Tuning a minibinder against an Asp23/Gls24 family protein

The target is an Asp23/Gls24 family envelope stress response protein from Microbispora. The site spans two helices and an adjoining loop, with nonpolar side chains bordered by charged and polar ones.

Target sequence: MSVPTAHGTTTISDRAFTRIAEQLASEDEHVTGLPHVSASVSGAVSAVHCDLAVRYPAPVPRLAAKIREHVRRRLRELTGIAVENVDIEVVKLVPERKSERKSGRKHERRGGDERRPRPA

Starting 65-residue minibinder: SVERQLRLLLFLIEATDDLEDAQEFYNLMEYKYNTEGKKSKEMRRLFQQASKLLKEKIEKYKKKQ

Here is the predicted structure of the unmutated complex.
């Protein structure tokens, strides 16, 4: 499906639009995983619904309001499409674990060290 | 800022497994790049990187055909 933009007619599919919204919603540091986003377009106006999982403790009402404005603004900036409604639903709260910072090991490589000797 | 928008679009091109989506993200990135009046070195680097990445994805798709 194509939607007009503020810069003339530019084709963007519903799928690409929702992928952008998903990434924008995930930019907040409290959001975990990839949000689920659905979009519905009526004429030249869009409505976006985001289901989020967030880490707690978190100020959920303020967080939802912040993410809503962030997504609305950034979608308009990126796509030129006016977003009439952005609805944020926090569907899951994930406890923040104490030692989680070093578990970035999903991308951690073991070994791969250089053969540079070190004096002891 | 426009650099931030380009970084997001580059990430989306990299992250997707769908070639049509990658092309759409690139087209939007190209539009943003071309309409920016003052292009920083970083903006040029990001756009060049996106062009290379899209080419790589297209080649991978062709090999699977």
């Amino acid at each position: 499906m194509s939607v007009p933009t503020a810069h003339g007619t530019t084709t963007i599919s519903d799928r690409a639009f929702t992928r952008i919204a998903e990434q924008l919603a995930s930019e907040d540091e409290h959001v975990t995983g990839l949000p689920h986003v659905s979009a519905s377009v009526s004429g030249a106006v869009s409505a976006v619904h985001c289901d989020l999982a967030v880490r707690y403790p978190a100020p959920v009402p303020r967080l939802a309001a912040k993410i809503r404005e962030h997504v609305r603004r950034r979608l308009r900036e990126l796509t030129g499409i006016a977003v009439e409604n952005v609805d944020i639903e926090v569907v899951k709260l994930v406890p923040e674990r104490k030692s989680e910072r070093k578990s970035g090991r999903k991308h951690e490589r073991r070994g791969g060290d250089e053969r540079r000797p070190r004096p002891a | 800022s426009v650099e931030r928008q380009l970084r997001l679009l580059l990430f989306l091109i990299e992250a997707t497994d769908d070639l049509e989506d990658a092309q759409e993200f690139y087209n939007l990135m190209e539009y943003k790049y071309n309409t920016e009046g003052k292009k920083s070195k970083e903006m040029r680097r990001l756009f060049q990187q996106a062009s290379k990445l899209l080419k790589e994805k297209i080649e991978k798709y062709k090999k699977k055909q």

The binder's first helix lays Leu8, Leu9 and Leu12 across target Ile20, Gln23, Leu24 and Leu78. Its second helix contributes Glu24, Phe25 and Leu28, while its Asp18 and Asp21 form salt bridges with target Arg15. All structures and outcomes here come from computational prediction and assessment of the interface, not from measurement.

Phe25→Ile, in the binder's second helix, makes predicted binding far weaker. The original ring lies against target Ala16, Arg19 and Ile20, and the mutant cannot be placed reliably. A shorter, branched side chain probably cannot cover that patch.

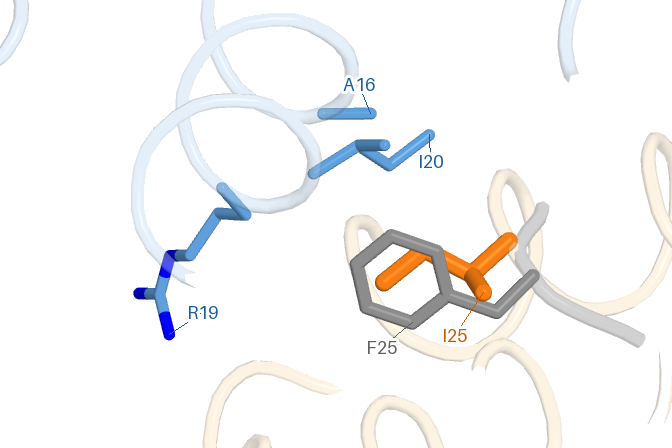
Phe25→Ile beside target Ala16, Arg19 and Ile20, with the old side chain gray, the new one orange and target residues blue. Dashes in these pictures mark polar contacts in a single prediction; the text follows the consensus of the predictions, so the two can differ.

With Phe11→Tyr/Asp18→Trp/Leu28→Phe, computed binding goes down. Binder position 11 still meets target Gln23, but the tryptophan rests on target Arg15 without the aspartate's salt bridge. Binder position 28 trades target Leu78 and Thr79 for Ile12. Either the missing charge or the redirected packing could be responsible.

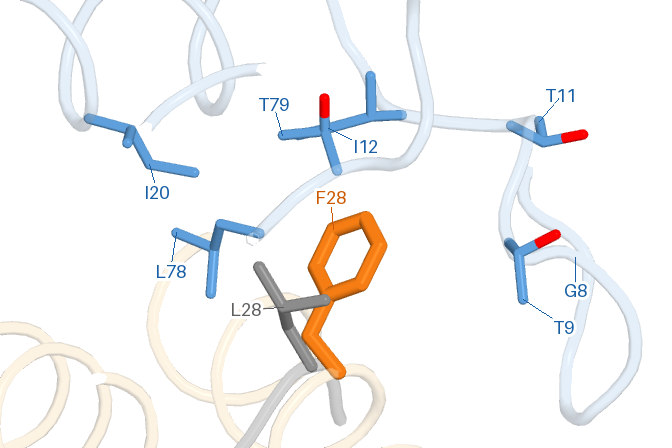
Leu28→Phe among target Ile12, Ile20, Leu78 and Thr79.

Leu12→Val, in the first helix, sends computed binding sharply down. The leucine contacts target Ile20 and Gln23, whereas the valine mutant yields no trustworthy complex. Valine is also nonpolar but a carbon shorter, which suggests that reach matters here.

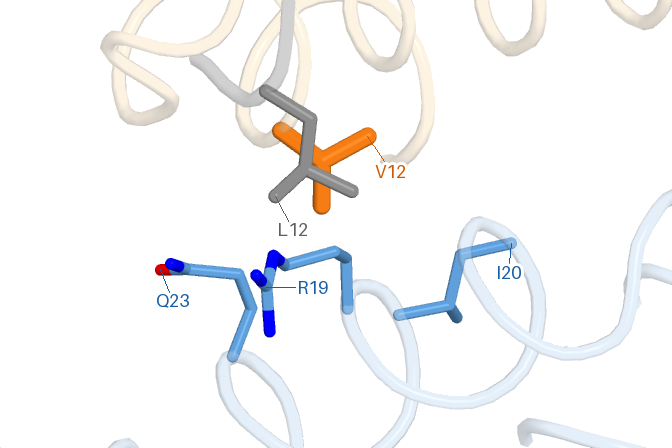
Leu12→Val near target Arg19, Ile20 and Gln23.

Gln5→Asn, earlier in that helix, makes predicted binding stronger. The asparagine keeps the contact with target Leu78 and adds hydrogen bonds to target Arg74 and Glu77, although binder Leu28 leaves target Leu78. The shorter side chain seems to position its amide better. This mutant becomes the working design.

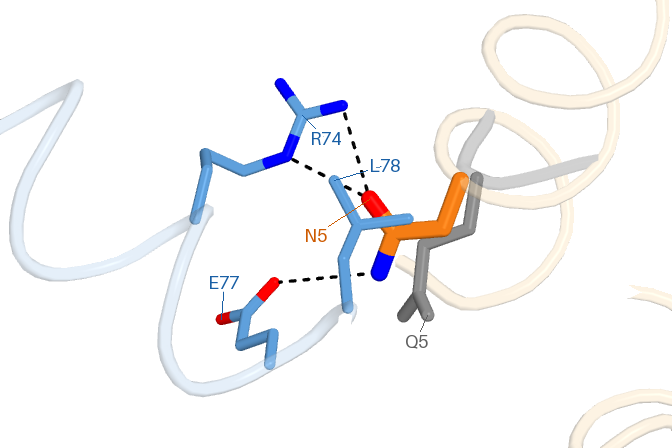
Gln5→Asn with target Arg74, Glu77 and Leu78.

Predicted binding is far weaker for Phe11→Leu/Thr16→Ile/Asp21→Glu/Lys32→Arg. Beforehand, binder Asp21 pairs with target Arg15, and binder Lys32 hydrogen-bonds to the backbone of target Glu77. Both swaps preserve charge but alter geometry. With no dependable model of the complex, the loss cannot be traced to any of the four changes.

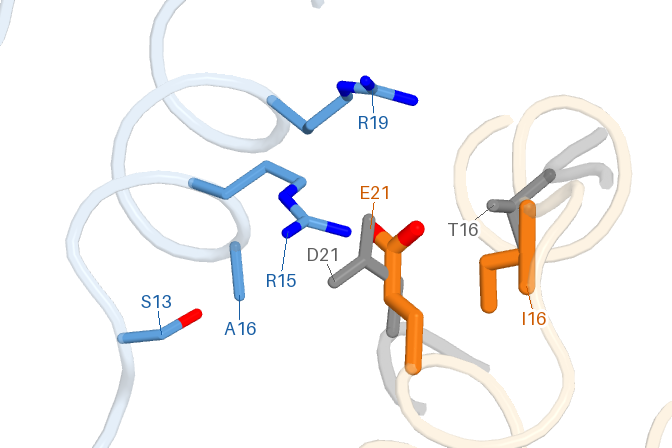
Asp21→Glu and Thr16→Ile, laid onto the earlier pose, near target Arg15 and Arg19.

For Phe11→Gly/Glu24→Gln/Lys62→Arg, computed binding goes up. Binder Gln24 retains the hydrogen bonds to target Ser13 and the contact with target Ala16, and now also reaches target Ile12. The glycine gives up target Gln23, and binder position 62 stays off the interface. A neutral amide may suit this partly nonpolar spot, though its effect is not isolated. All three swaps are carried forward.

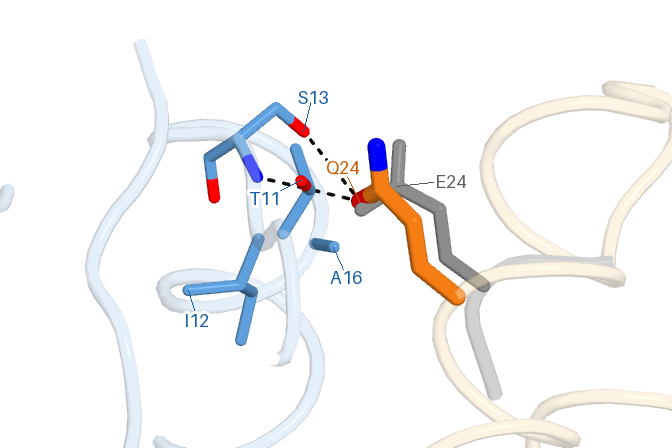
Glu24→Gln beside target Ile12, Ser13 and Ala16.

Asp18→Glu/Gln24→His/Phe25→Val/Tyr31→His greatly weakens predicted binding. The glutamate loses the salt bridge to target Arg15, binder His24 hydrogen-bonds only to the backbone of target Ser13, and the valine merely grazes target Ala16. New contacts, including a hydrogen bond from binder His31 to target His7, apparently cannot compensate.

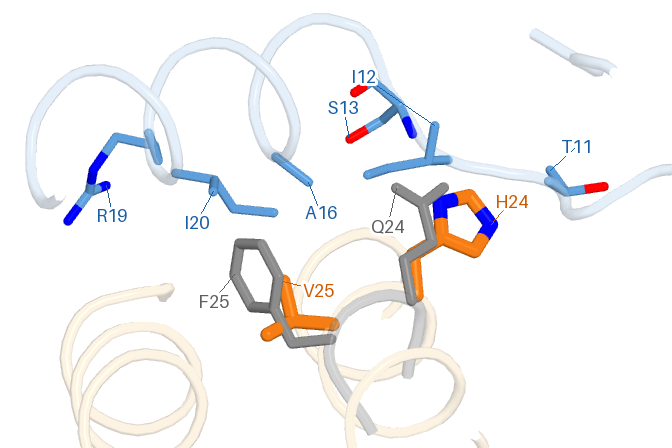
Gln24→His and Phe25→Val with target Ser13, Ala16 and Ile20.

Computed binding drops with Leu9→Phe/Phe25→Tyr/Tyr31→Thr. Binder position 9 still meets target Leu78, and the new tyrosine keeps target Ala16 and Ile20 but loses Arg19. The threonine gives up contacts with target His7 and Gly8. An aromatic ring at binder position 25 thus preserves much of the packing, but the cost cannot be assigned to one swap.

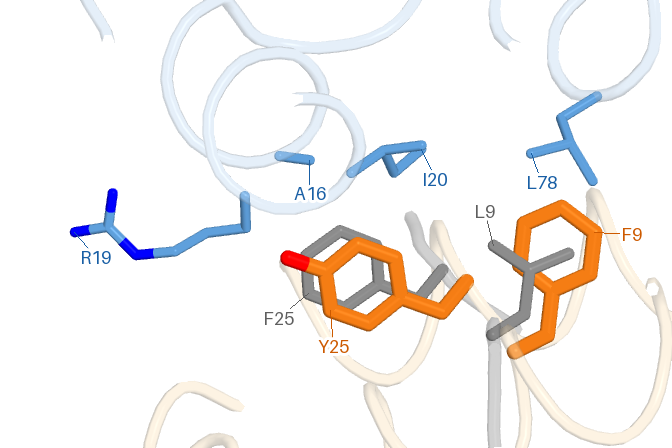
Phe25→Tyr and Leu9→Phe near target Ala16, Arg19, Ile20 and Leu78.

Leu8→Ile/Leu12→Ile/Gln24→Leu/Phe25→Arg leaves predicted binding far weaker. No reliable arrangement emerges. Plausibly, the isoleucines fit poorly around target Gln23, leucine cannot replace the hydrogen bonds to target Ser13, and arginine brings a like charge toward target Arg19.

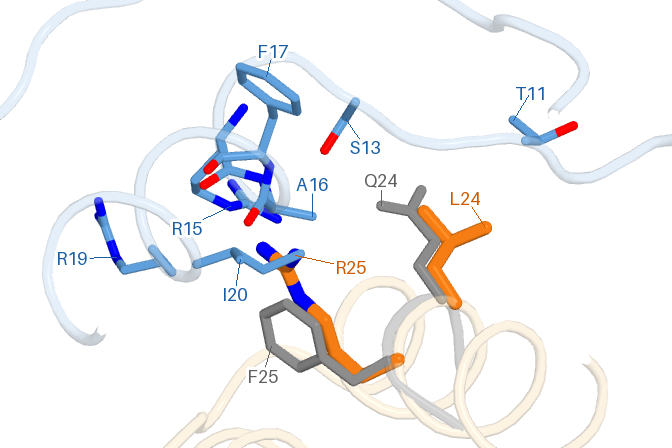
Gln24→Leu and Phe25→Arg, laid onto the earlier pose, by target Ser13, Arg19 and Ile20.

Leu8→Phe/Asp21→Ser/Tyr31→Trp/Lys32→Gly raises computed binding. Where the leucine meets target Gln23 and Leu24, the phenylalanine also reaches target Ile20 and Leu78, bridging both helices. The other swaps shed the salt bridge to target Arg15, the packing against target His7 and Gly8, and the hydrogen bond to target Glu77, respectively. Binder Arg4 also loses its salt bridge to target Glu27. The ring's broader packing may outweigh all this, and the four swaps enter the working design.

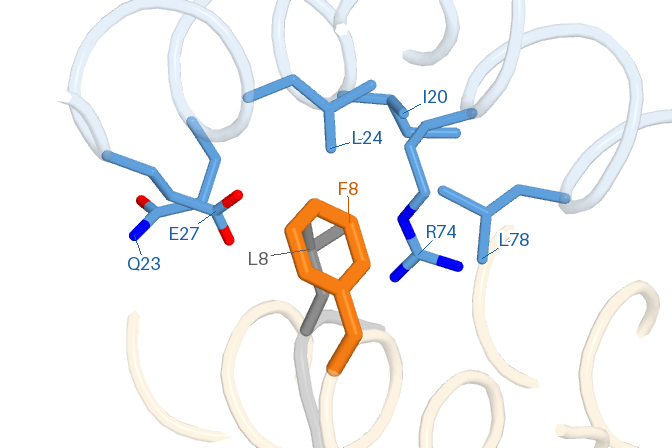
Leu8→Phe among target Ile20, Gln23, Leu24 and Leu78.

With Asn5→Gln/Leu12→His/Trp31→Phe, computed binding falls steeply. The binder's placement becomes uncertain. The tryptophan has no lasting contact to lose, so the likelier causes are undoing the asparagine that bonds to target Arg74 and putting a polar ring against target Ile20.

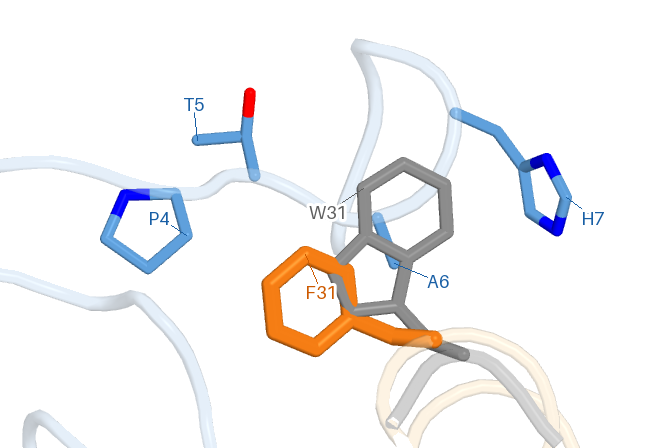
Trp31→Phe near target Pro4, Thr5, Ala6 and His7.

Trp31→Ala/Glu42→Arg/Arg45→Ser/Gln65→Asn leaves predicted binding about the same. These positions, in the second helix, third helix and tail, make no persistent target contact before or after, which probably explains their tolerance. The working design is unchanged.

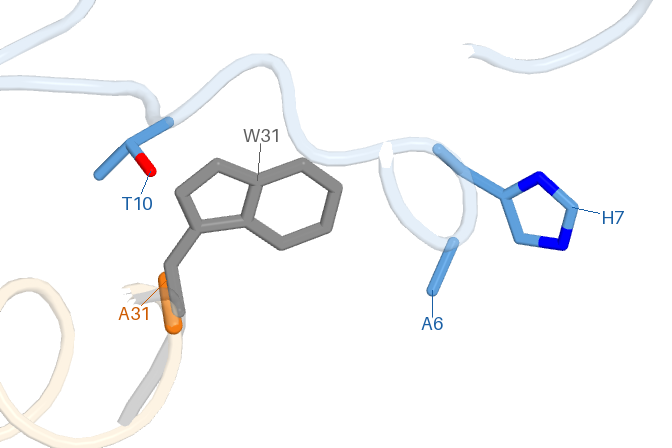
Trp31→Ala with target Ala6, His7 and Thr10.

Predicted binding is much weaker after Asn5→Leu/Thr16→Tyr/Ser21→Gln/Trp31→Ser. Of the replaced residues, only the asparagine is well engaged, and leucine cannot reproduce its hydrogen bond to target Arg74. That may contribute, but the modelled complex is too uncertain to explain the loss.

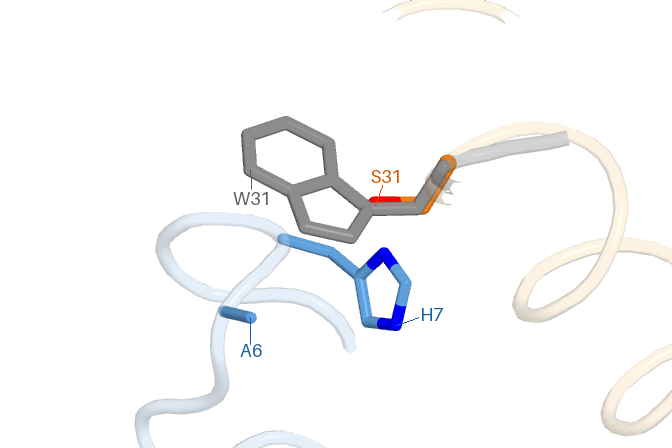
Trp31→Ser, laid onto the earlier pose, near target Ala6 and His7.

Phe8→Gly/Leu12→Glu/Ala15→Leu/Gln24→Ala takes computed binding far down. The binder adopts a different pose, with the glutamate pairing with target Arg15 instead of covering target Ile20. Glycine loses all the ring's contacts, and alanine loses the hydrogen bonds to target Ser13. The new salt bridge seems a poor substitute for these anchors.

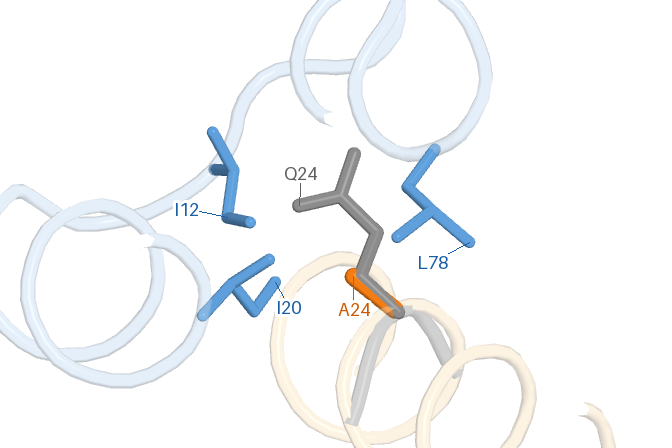
Gln24→Ala, with the old binder laid onto the new pose, near target Ile12, Ile20 and Leu78.

The single swap Phe25→Thr makes predicted binding far weaker. As with isoleucine, no convincing complex forms once the ring over target Ala16, Arg19 and Ile20 is gone. Polar and nonpolar replacements fare alike, pointing to size and shape as the likely requirement.

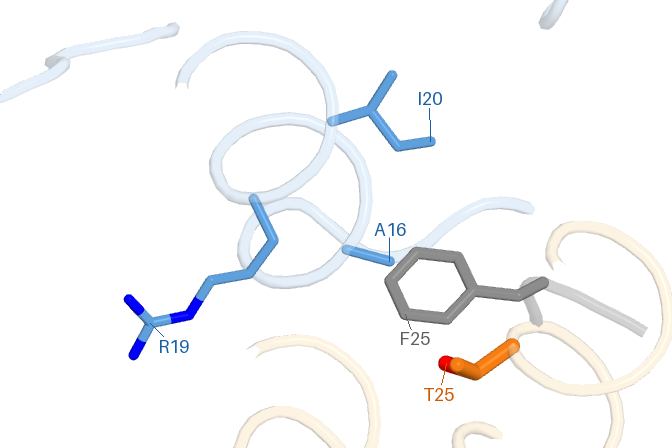
Phe25→Thr beside target Ala16, Arg19 and Ile20.

Computed binding goes down heavily with Arg4→Trp/Leu12→Ser/Leu28→Met. The tryptophan removes a like charge near target Arg74 but hardly engages it, and binder position 28 moves from target Thr79 to Ile20. Serine loses the packing against target Ile20 and Gln23, a likely cause given the earlier valine result.

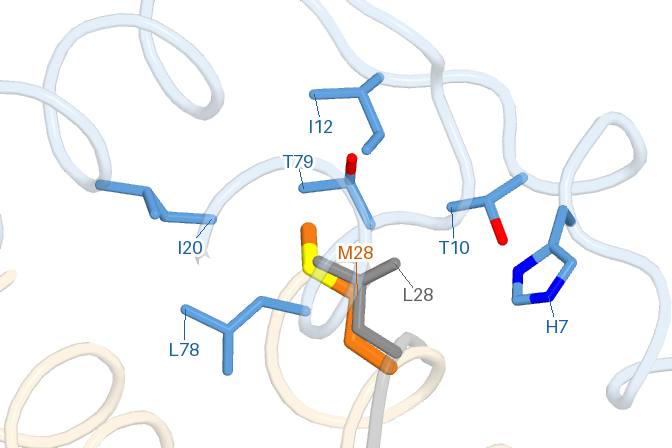
Leu28→Met among target Ile12, Ile20, Leu78 and Thr79.

Thr16→Trp/Asn27→Thr/Trp31→Thr weakens predicted binding. The new tryptophan in the binder's loop reaches target Arg19, but the pose shifts: binder Asp18 stops packing against target Arg15, and binder Leu28 picks up target Ile12. The added bulk may nudge the binder out of a better fit.

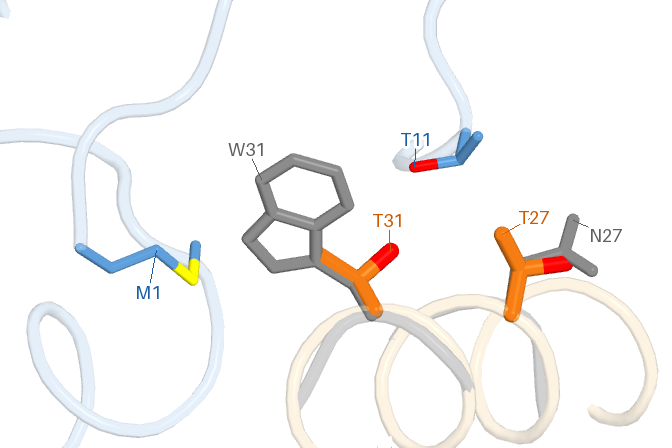
Trp31→Thr and Asn27→Thr, with the old binder laid onto the new pose, alongside target Met1 and Thr11.

For Glu14→Lys/Ser21→Asp/Trp31→Ser/Asn34→Glu, computed binding is essentially unchanged. The aspartate restores a salt bridge to target Arg15, while the other positions remain without stable contacts. That bridge seems to add little, perhaps because binder Asp18 already pairs with the same arginine. These swaps are not kept.

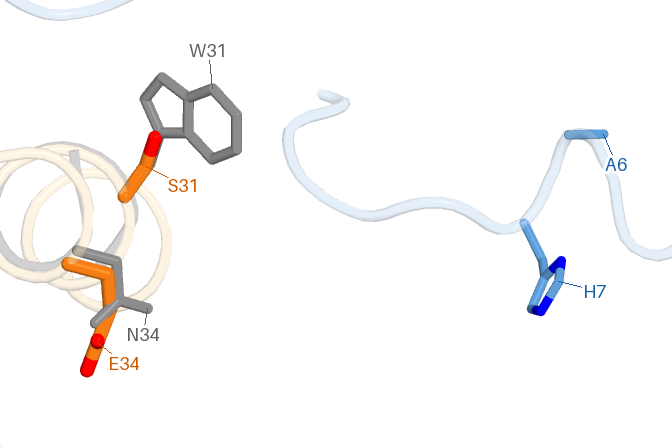
Trp31→Ser and Asn34→Glu with target Ala6 and His7.

Leu28→Ile lowers computed binding. The leucine rests against target Thr79, whereas isoleucine only brushes target Ile12, Ile20 and Leu78. Since the two are isomers, the position of the branch probably decides the fit.

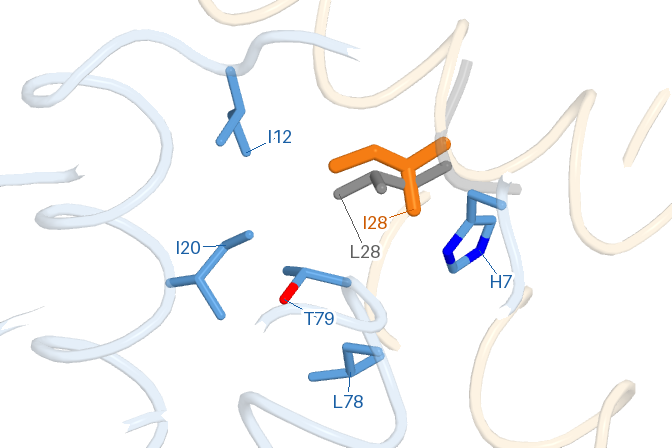
Leu28→Ile near target Ile12, Ile20, Leu78 and Thr79.

The best design overall carries Gln5→Asn/Leu8→Phe/Phe11→Gly/Asp21→Ser/Glu24→Gln/Tyr31→Trp/Lys32→Gly/Lys62→Arg. Its predicted binding is far stronger than the starting design's, and its interface is modelled with confidence.

Final sequence: SVERNLRFLLGLIEATDDLESAQQFYNLMEWGYNTEGKKSKEMRRLFQQASKLLKEKIEKYRKKQ

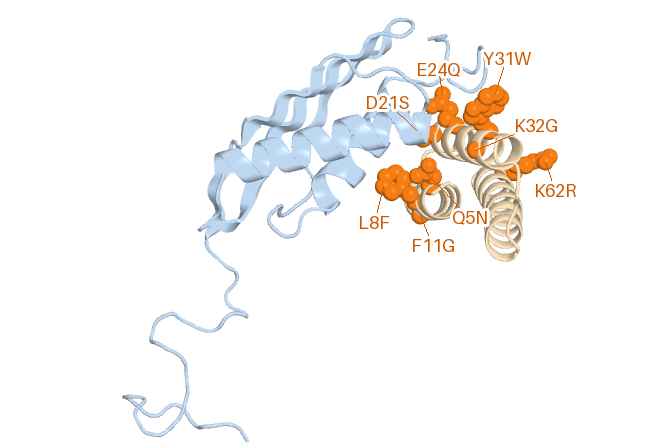
The final complex, with the target pale blue, the binder pale orange and side chains that differ from the start as orange spheres.

The predictions favor a binder that covers the surface around target Ile20 and Leu78 with well-fitted nonpolar side chains. On the binder, that means phenylalanine at 25 and leucines at 12 and 28, each supported by single swaps, along with leucine at 9 and phenylalanine at 8, whose support comes only from combined swaps. At the edges, they favor binder Asn5 bonding to target Arg74, probably binder Gln24 bonding to target Ser13, and binder Asp18 paired with target Arg15.

Binder position 31 and the tested sites in the third helix appear permissive, and a second salt bridge to target Arg15 seems dispensable. The changes to avoid are smaller or polar replacements at binder positions 12 and 25, branching next to the backbone at 12, 25 or 28, and new peripheral contacts that come at the expense of the central packing.